Substitutions in a minibinder against an acyl carrier protein

Target, the acyl carrier protein of an uncultured Mailhella species: MNKEKQVYSLLSDILGKDAEYLKSHASETGLWDSLKRIELVFALEEQFEVTFSPAQIAELKTVQNILDIVGKA

Starting minibinder, 93 residues: SKEKAIAKIEKAAANFEKRVKAGEVKKAIISYLKQLTQTINDSDDLSPETKAELKSIEDVYIDKFYIYRFNPEIEIELGKELAAELIPVYEAN

A model of the two together, with the target as the first chain:
Amino acid sequence: MNKEKQVYSLLSDILGKDAEYLKSHASETGLWDSLKRIELVFALEEQFEVTFSPAQIAELKTVQNILDIVGKA
Amino acid sequence: SKEKAIAKIEKAAANFEKRVKAGEVKKAIISYLKQLTQTINDSDDLSPETKAELKSIEDVYIDKFYIYRFNPEIEIELGKELAAELIPVYEAN
């Protein structure tokens, strides 16, 4: 499964939104609160075997931000 | 009641420490925060302003838990500190 599909599957599981909704809202902020954000971060770190910097975490505002960061890892 | 909520917070903090010591740091953080949030939401005898205060305290600690996620000793202390900050709010209300 490519990284993009893995991101959408993980976000769908945690946020309770289907992948189509998330794709159509990829540039929107406010899809998660602080607790969901840290849950997403931990899940992403484990799924992709990466460690996010505090600056990267601060920039996780949209689905597109997540795709950009994971794509560069 | 506030006594029951305080007992839930104390139990959650003890379970958090146990799981961190067992090496389940990230899962322990998420489970702890979810348990505390549920306890706050279920505190029907507290005003919306008091619940907002409790959630604000929790939010401060979310960032700290993330920052120190690779240091189990600090995480255990943060878990104790969070509980120690929440309980007096219940006792005062």

The site centred on a helical stretch of the target, where hydrophobic Leu35, Ile38, Val41 and Phe42 lay among Ser34, Arg37 and the acidic Glu39, Glu45 and Glu46. The target's Ile57 and its loop from Val50 to Phe52 completed the surface. The binder faced it with its second helix, its third helix and the following loop. All structures and binding effects described here were predicted by computation, and none was measured.

The first mutant had glutamate in place of Lys26, in the binder's second helix, and was predicted to bind more weakly than the starting design. Both side chains lay against the target's Phe42, but the lysine's salt bridge to target Glu45 gave way to a close approach of negative charges, the likely cause of the loss. The starting design remained the running best.

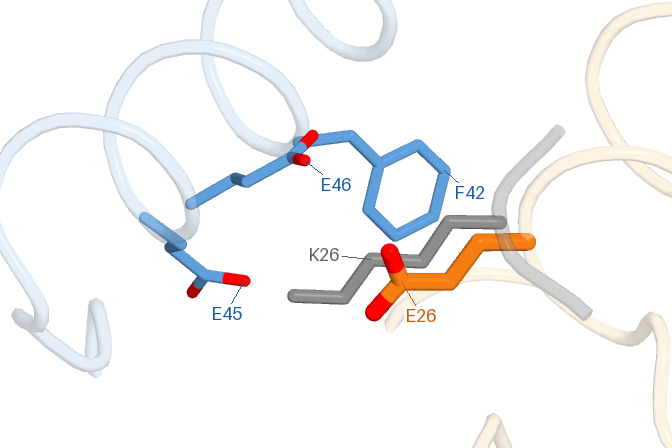
Glutamate (orange) in place of Lys26 (gray), with target Phe42, Glu45 and Glu46 (blue). The close-ups each come from a single predicted structure, whose polar contacts are dashed; a bond that most other predictions lack is treated as absent in the text.

Tryptophan in place of Ile29, lysine in place of Ile62 and glutamine in place of Arg69 together scored far below the starting design. Ile29 and Arg69 had flanked the target's Phe42, with the arginine also pairing with Glu45, while Ile62 had covered target Ser34, Leu35 and Ile38. The mutant could not be placed reliably on the target. Crowding, a buried charge and a lost salt bridge were all plausible causes.

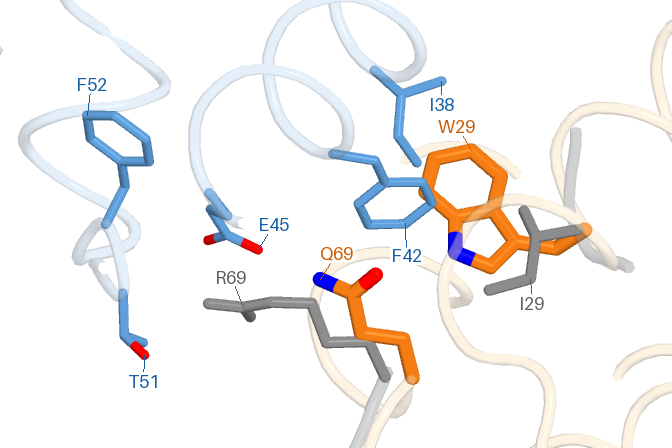
Glutamine in place of Arg69 and tryptophan in place of Ile29, overlaid on the earlier pose near target Ile38, Phe42 and Glu45.

Predicted binding was also far weaker with lysine in place of Leu33, tryptophan in place of Tyr66 and alanine in place of Arg69. Leu33 had touched the target's Leu35. Tyr66, in the third helix, had nestled among target Ile38, Val41, Phe42 and Ile57, hydrogen bonding to Glu45 and the Phe52 backbone. Tryptophan is larger and lacks tyrosine's hydroxyl, but without a dependable model of the complex no single substitution could be blamed.

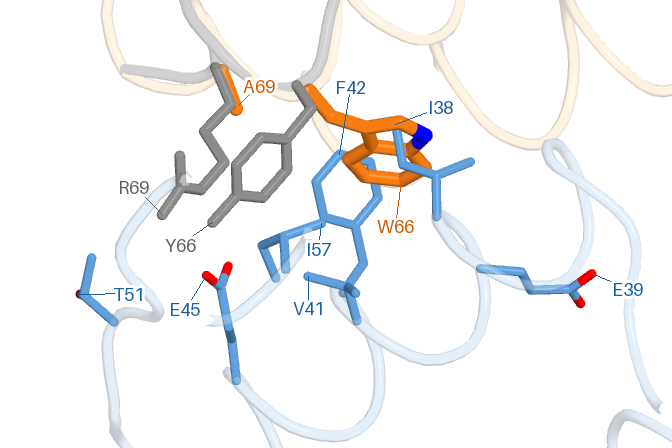
Tryptophan in place of Tyr66 and alanine in place of Arg69, overlaid on the earlier pose near target Val41, Phe42, Glu45 and Ile57.

Glutamate in place of Arg69, alone, was predicted to be neutral. This loop residue gave up the target's Phe42 and Glu45 and met Pro54 instead as the binder shifted. Binder Tyr66 moved from target Val41 and Phe42 toward Pro54 and Ala58, and Phe42 lost binder Ile29 but gained Phe70. The new packing may have offset the missing salt bridge. The substitution was not kept.

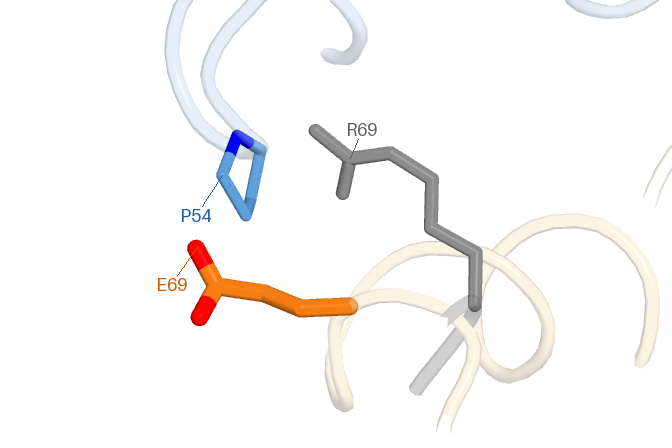
Glutamate in place of Arg69 beside target Pro54, with the old binder overlaid on the new pose.

A mutant with glutamate in place of Leu33, histidine in place of Lys34 and lysine in place of Tyr66 was predicted to bind far more weakly. Its position on the target was uncertain. The substitutions put charges where Leu33 and Tyr66 had met hydrophobic surface, and removed the lysine that had paired with the target's Glu39. Burying an unpaired charge is costly, which may explain the result.

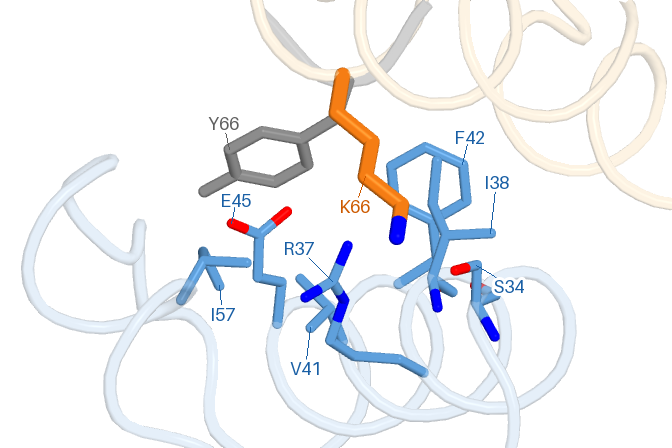
Lysine in place of Tyr66, overlaid on the earlier pose near target Ile38, Val41, Phe42 and Ile57.

The combination of arginine in place of Lys34, arginine in place of Ile62 and glutamate in place of Asp63 was predicted to be severely damaging, and gave no trustworthy complex. Lys34 and Asp63 had formed salt bridges with the target's Glu39 and Arg37, respectively, and their replacements kept the same charges. Suspicion therefore fell on position 62, where a long, charged side chain replaced one fitted against target Leu35 and Ile38, although that change was not tested alone.

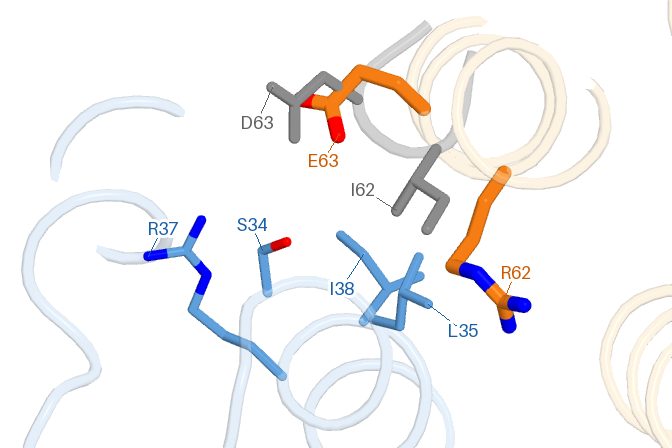
Arginine in place of Ile62 and glutamate in place of Asp63, with target Ser34, Leu35, Arg37 and Ile38.

With arginine in place of Glu58, in the third helix, predicted binding was stronger. Neither side chain made a lasting contact with the target, but nearby the binder's Leu33 gained contact with target Ile38, and its Thr37 with target Leu35. The charge reversal may have suited the acidic target or let the helices settle differently. This mutant became the running best.

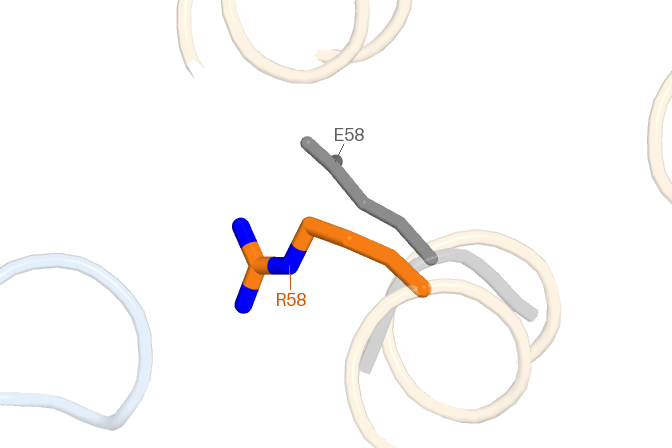
Arginine in place of Glu58, with no target residue near enough to be drawn.

Glycine in place of Leu33 with arginine in place of Tyr66 scored far below the new running best. Glycine only grazed the target's Leu35, where leucine had covered both Leu35 and Ile38. Arg66 reached target Ile38 and Ile57 but lacked the tyrosine's contacts with Val41 and Phe42 and its hydrogen bonds. Binder Thr37, Ile62 and Phe70 also lost contacts, suggesting a general loosening of the interface.

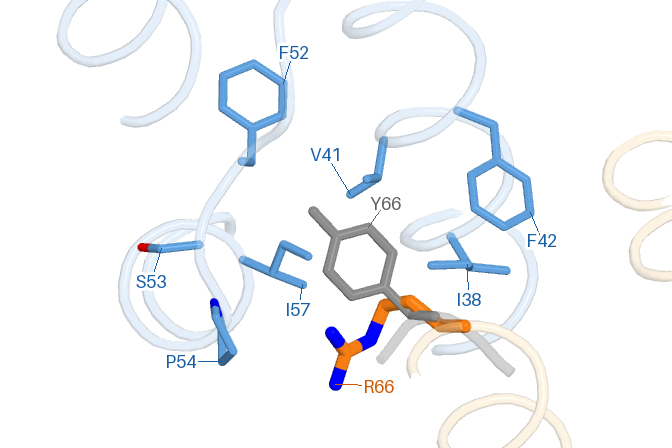
Arginine in place of Tyr66, with target Ile38, Val41, Phe42, Phe52 and Ile57.

Arginine in place of Ile29 was predicted to be strongly deleterious. The arginine still lay against the target's Phe42, but its neighbours in the second helix suffered: Lys26 lost both Phe42 and its salt bridge to target Glu45, and Ile30 lost target Ile38. A long, positive side chain probably crowded or repelled Lys26 where the compact isoleucine had not.

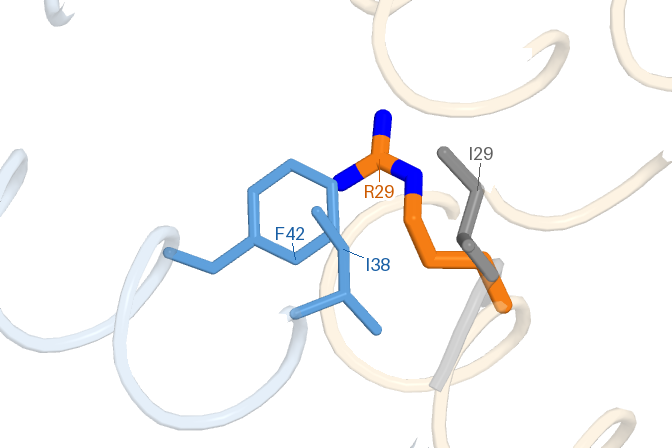
Arginine in place of Ile29, with target Ile38 and Phe42.

Tyrosine in place of Lys55 and tyrosine in place of Phe65, both in the third helix, together scored above the running best. Position 55 had no stable target contact before or after, and Tyr65 only brushed the target's Ile38 and Phe42. Elsewhere, binder Arg58 gained a hydrogen bond to target Ser34, Tyr66 gained one to the target's Ile38 backbone, and Lys34 met target Leu35. In exchange, binder Leu33, Asp63 and Tyr66 parted from target Leu35, Arg37 and Phe42, respectively. The benefit seemed indirect and could not be assigned to either tyrosine. Both were carried forward.

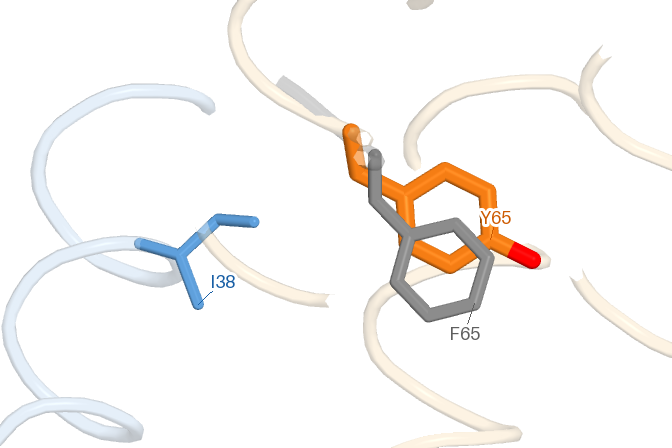
Tyrosine in place of Phe65, with target Ile38.

Tyrosine in place of Phe70, in the binder's loop, left predicted binding about the same. The ring still rested on the target's Thr51, and the added hydroxyl formed a hydrogen bond to it. Such a bond at the rim of an interface may gain little over bonding to water. The running best was unchanged.

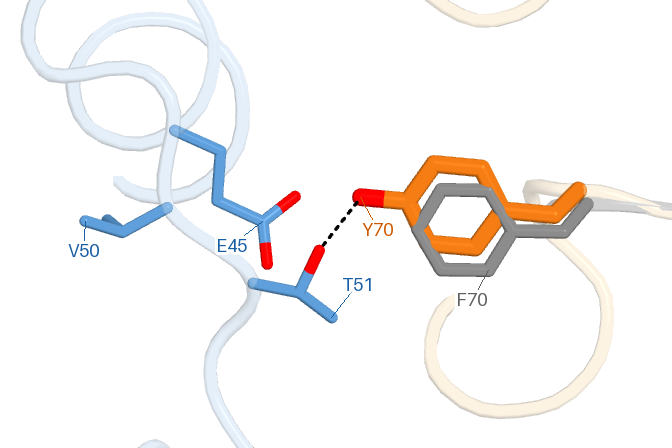
Tyrosine in place of Phe70, with target Glu45, Val50 and Thr51.

Glutamate in place of Lys26 combined with lysine in place of Ile30 made predicted binding far weaker, and no reliable arrangement of the pair emerged. In the running best, Lys26 paired with both Glu45 and Glu46 of the target, and Ile30 sat against target Ile38, Glu39 and Phe42. The glutamate had already been unfavorable alone in the starting design, and a charge on the hydrophobic patch probably compounded the harm.

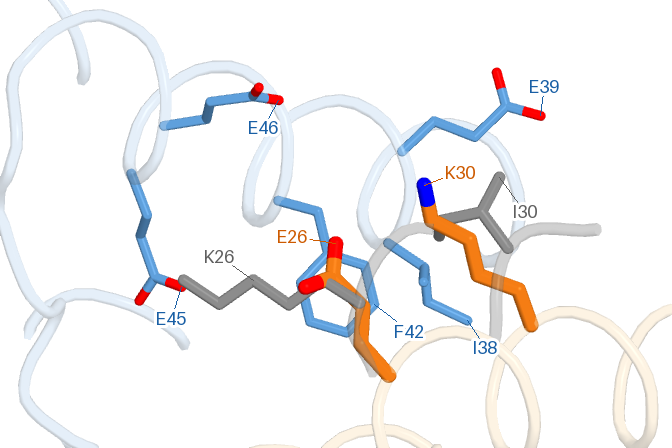
Glutamate in place of Lys26 and lysine in place of Ile30, with target Ile38, Glu39, Phe42, Glu45 and Glu46.

A mutant with tyrosine in place of Phe70, alanine in place of Glu75 and lysine in place of Glu77 was predicted to bind more tightly. Tyr70 kept the ring contact with the target's Thr51 and now hydrogen bonded to both Thr51 and Glu45. Positions 75 and 77, in the fourth helix, had no persistent target contact in either form. Since the tyrosine alone had been neutral, these other substitutions probably contributed, perhaps by easing repulsion from the acidic target. All three joined the running best.

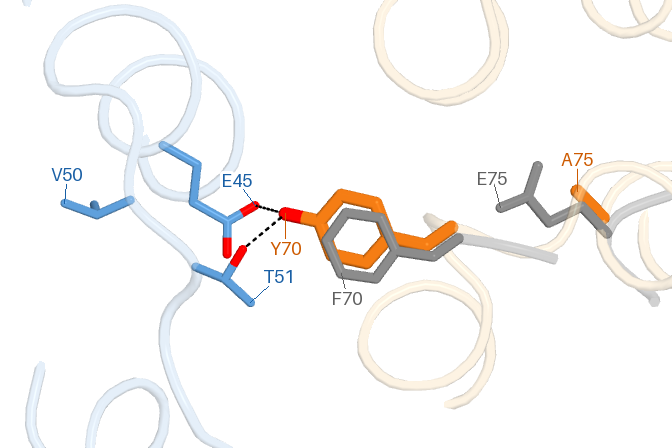
Tyrosine in place of Phe70 and alanine in place of Glu75, with target Glu45, Val50 and Thr51.

Glutamine in place of Lys26, tryptophan in place of Ile29 and alanine in place of Tyr65 were jointly predicted to be highly damaging. Glutamine stayed against the target's Phe42 but could not form the salt bridges to Glu45 and Glu46. Tryptophan failed to hold the isoleucine's contact with Phe42, which Ala65 only skimmed. Among other rearrangements, binder Tyr66 and Arg69 lost hydrogen bonds to the target backbone, and binder Lys34 approached the like-charged target Lys36. Lost charge pairing and poorer fit may both have mattered.

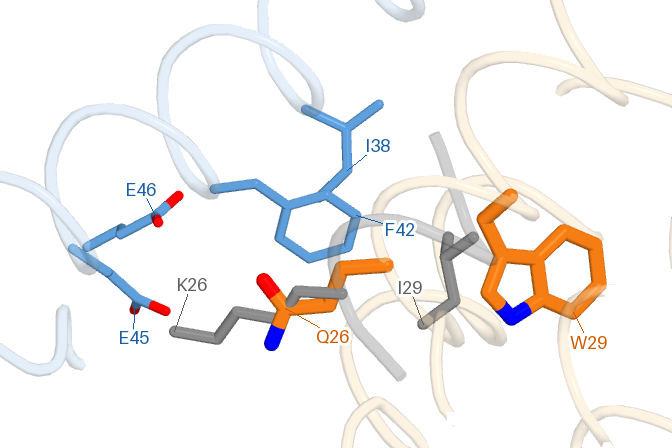
Glutamine in place of Lys26 and tryptophan in place of Ile29, with target Ile38, Phe42, Glu45 and Glu46.

Lysine in place of Arg58 with histidine in place of Tyr70 scored about level with the running best. The lysine exchanged a hydrogen bond to the target's Ser34 for faint contact with Ser34 and Leu35. Histidine kept a ring against target Thr51 without the tyrosine's hydrogen bonds. These peripheral bonds therefore appeared dispensable. Neither substitution was retained.

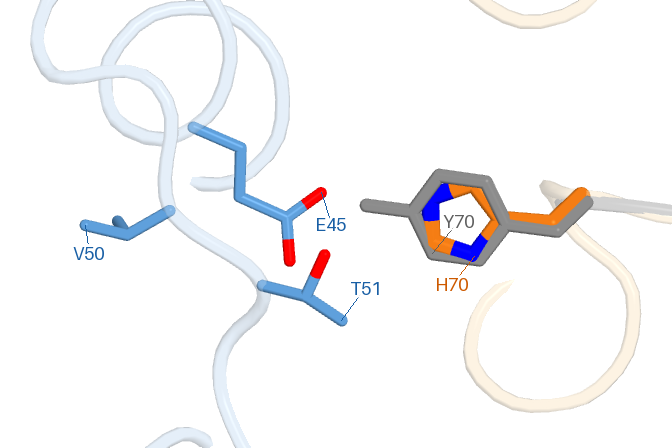
Histidine in place of Tyr70, with target Glu45, Val50 and Thr51.

Glycine in place of Lys34 and glutamate in place of Asp59 were together predicted to be tolerated, with no clear change. Glutamate preserved the aspartate's hydrogen bond to the target's Ser34. Glycine lost the salt bridge to target Glu39 and most of the contact with Leu35, suggesting that Lys34 contributed less than its contacts implied. The running best stayed as it was.

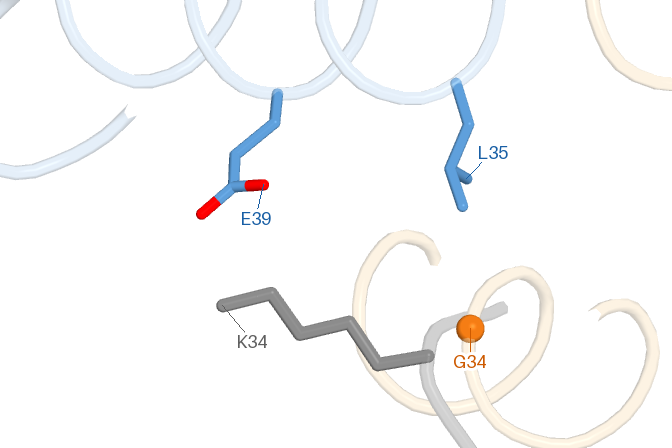
Glycine in place of Lys34, with target Leu35 and Glu39.

With valine in place of Ile29 and tyrosine in place of Leu33, the binder was predicted to bind far more weakly. The new residues still met the target's Phe42 and Ile38, respectively, but binder Ile30 lost target Ile38 and Glu39, and binder Lys26 lost its salt bridge to Glu46. New contacts from binder Asp63 to target Arg37 and from Tyr65 to Phe42 did not compensate. The bulkier tyrosine may have propped the second helix away, though the smaller valine could have shared the blame.

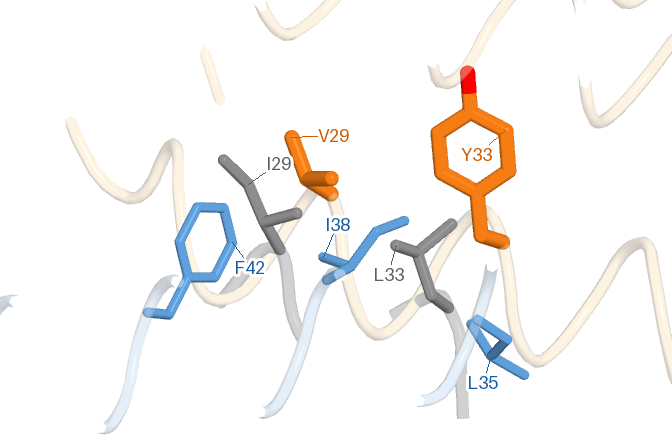
Valine in place of Ile29 and tyrosine in place of Leu33, with target Leu35, Ile38 and Phe42.

The best design overall carried Tyr55, Arg58, Tyr65, Tyr70, Ala75 and Lys77. It scored far above the starting design, and its interface was predicted with confidence.

Final sequence: SKEKAIAKIEKAAANFEKRVKAGEVKKAIISYLKQLTQTINDSDDLSPETKAELYSIRDVYIDKYYIYRYNPEIAIKLGKELAAELIPVYEAN

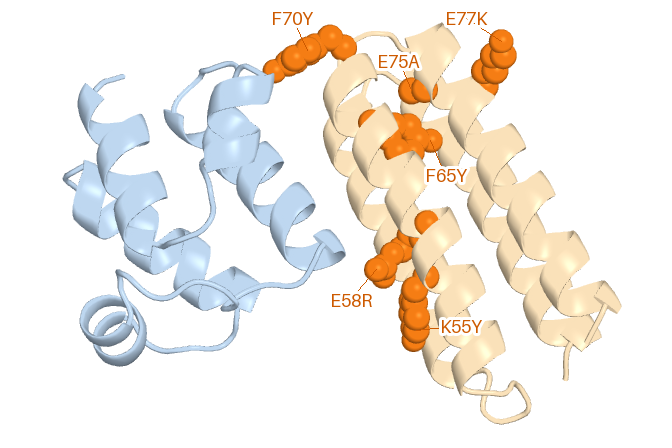
The whole final complex, with the target in pale blue, the binder in pale orange and side chains that differ from the start as orange spheres.

The predictions favored a binder that covered the target's Ile38 and Phe42 with medium-sized aliphatic side chains, as Ile29, Ile30, Leu33 and Ile62 did, and set Tyr66 against target Ile38, Val41 and Ile57. Every mutant that put a charge or a larger ring at these binder positions scored far lower, although only arginine at 29 was tested alone. At the edge, the predictions favored lysine at binder position 26, opposite target Glu45 and Glu46, and disfavored an acid there. Binder positions 34, 59, 69 and 70 were more forgiving, with each ring tried at 70 reaching target Thr51, and either arginine or lysine served at 58. The predicted gains came from leaving the hydrophobic centre intact and adjusting its surroundings, in mutants that added peripheral tyrosines, removed glutamates or did both.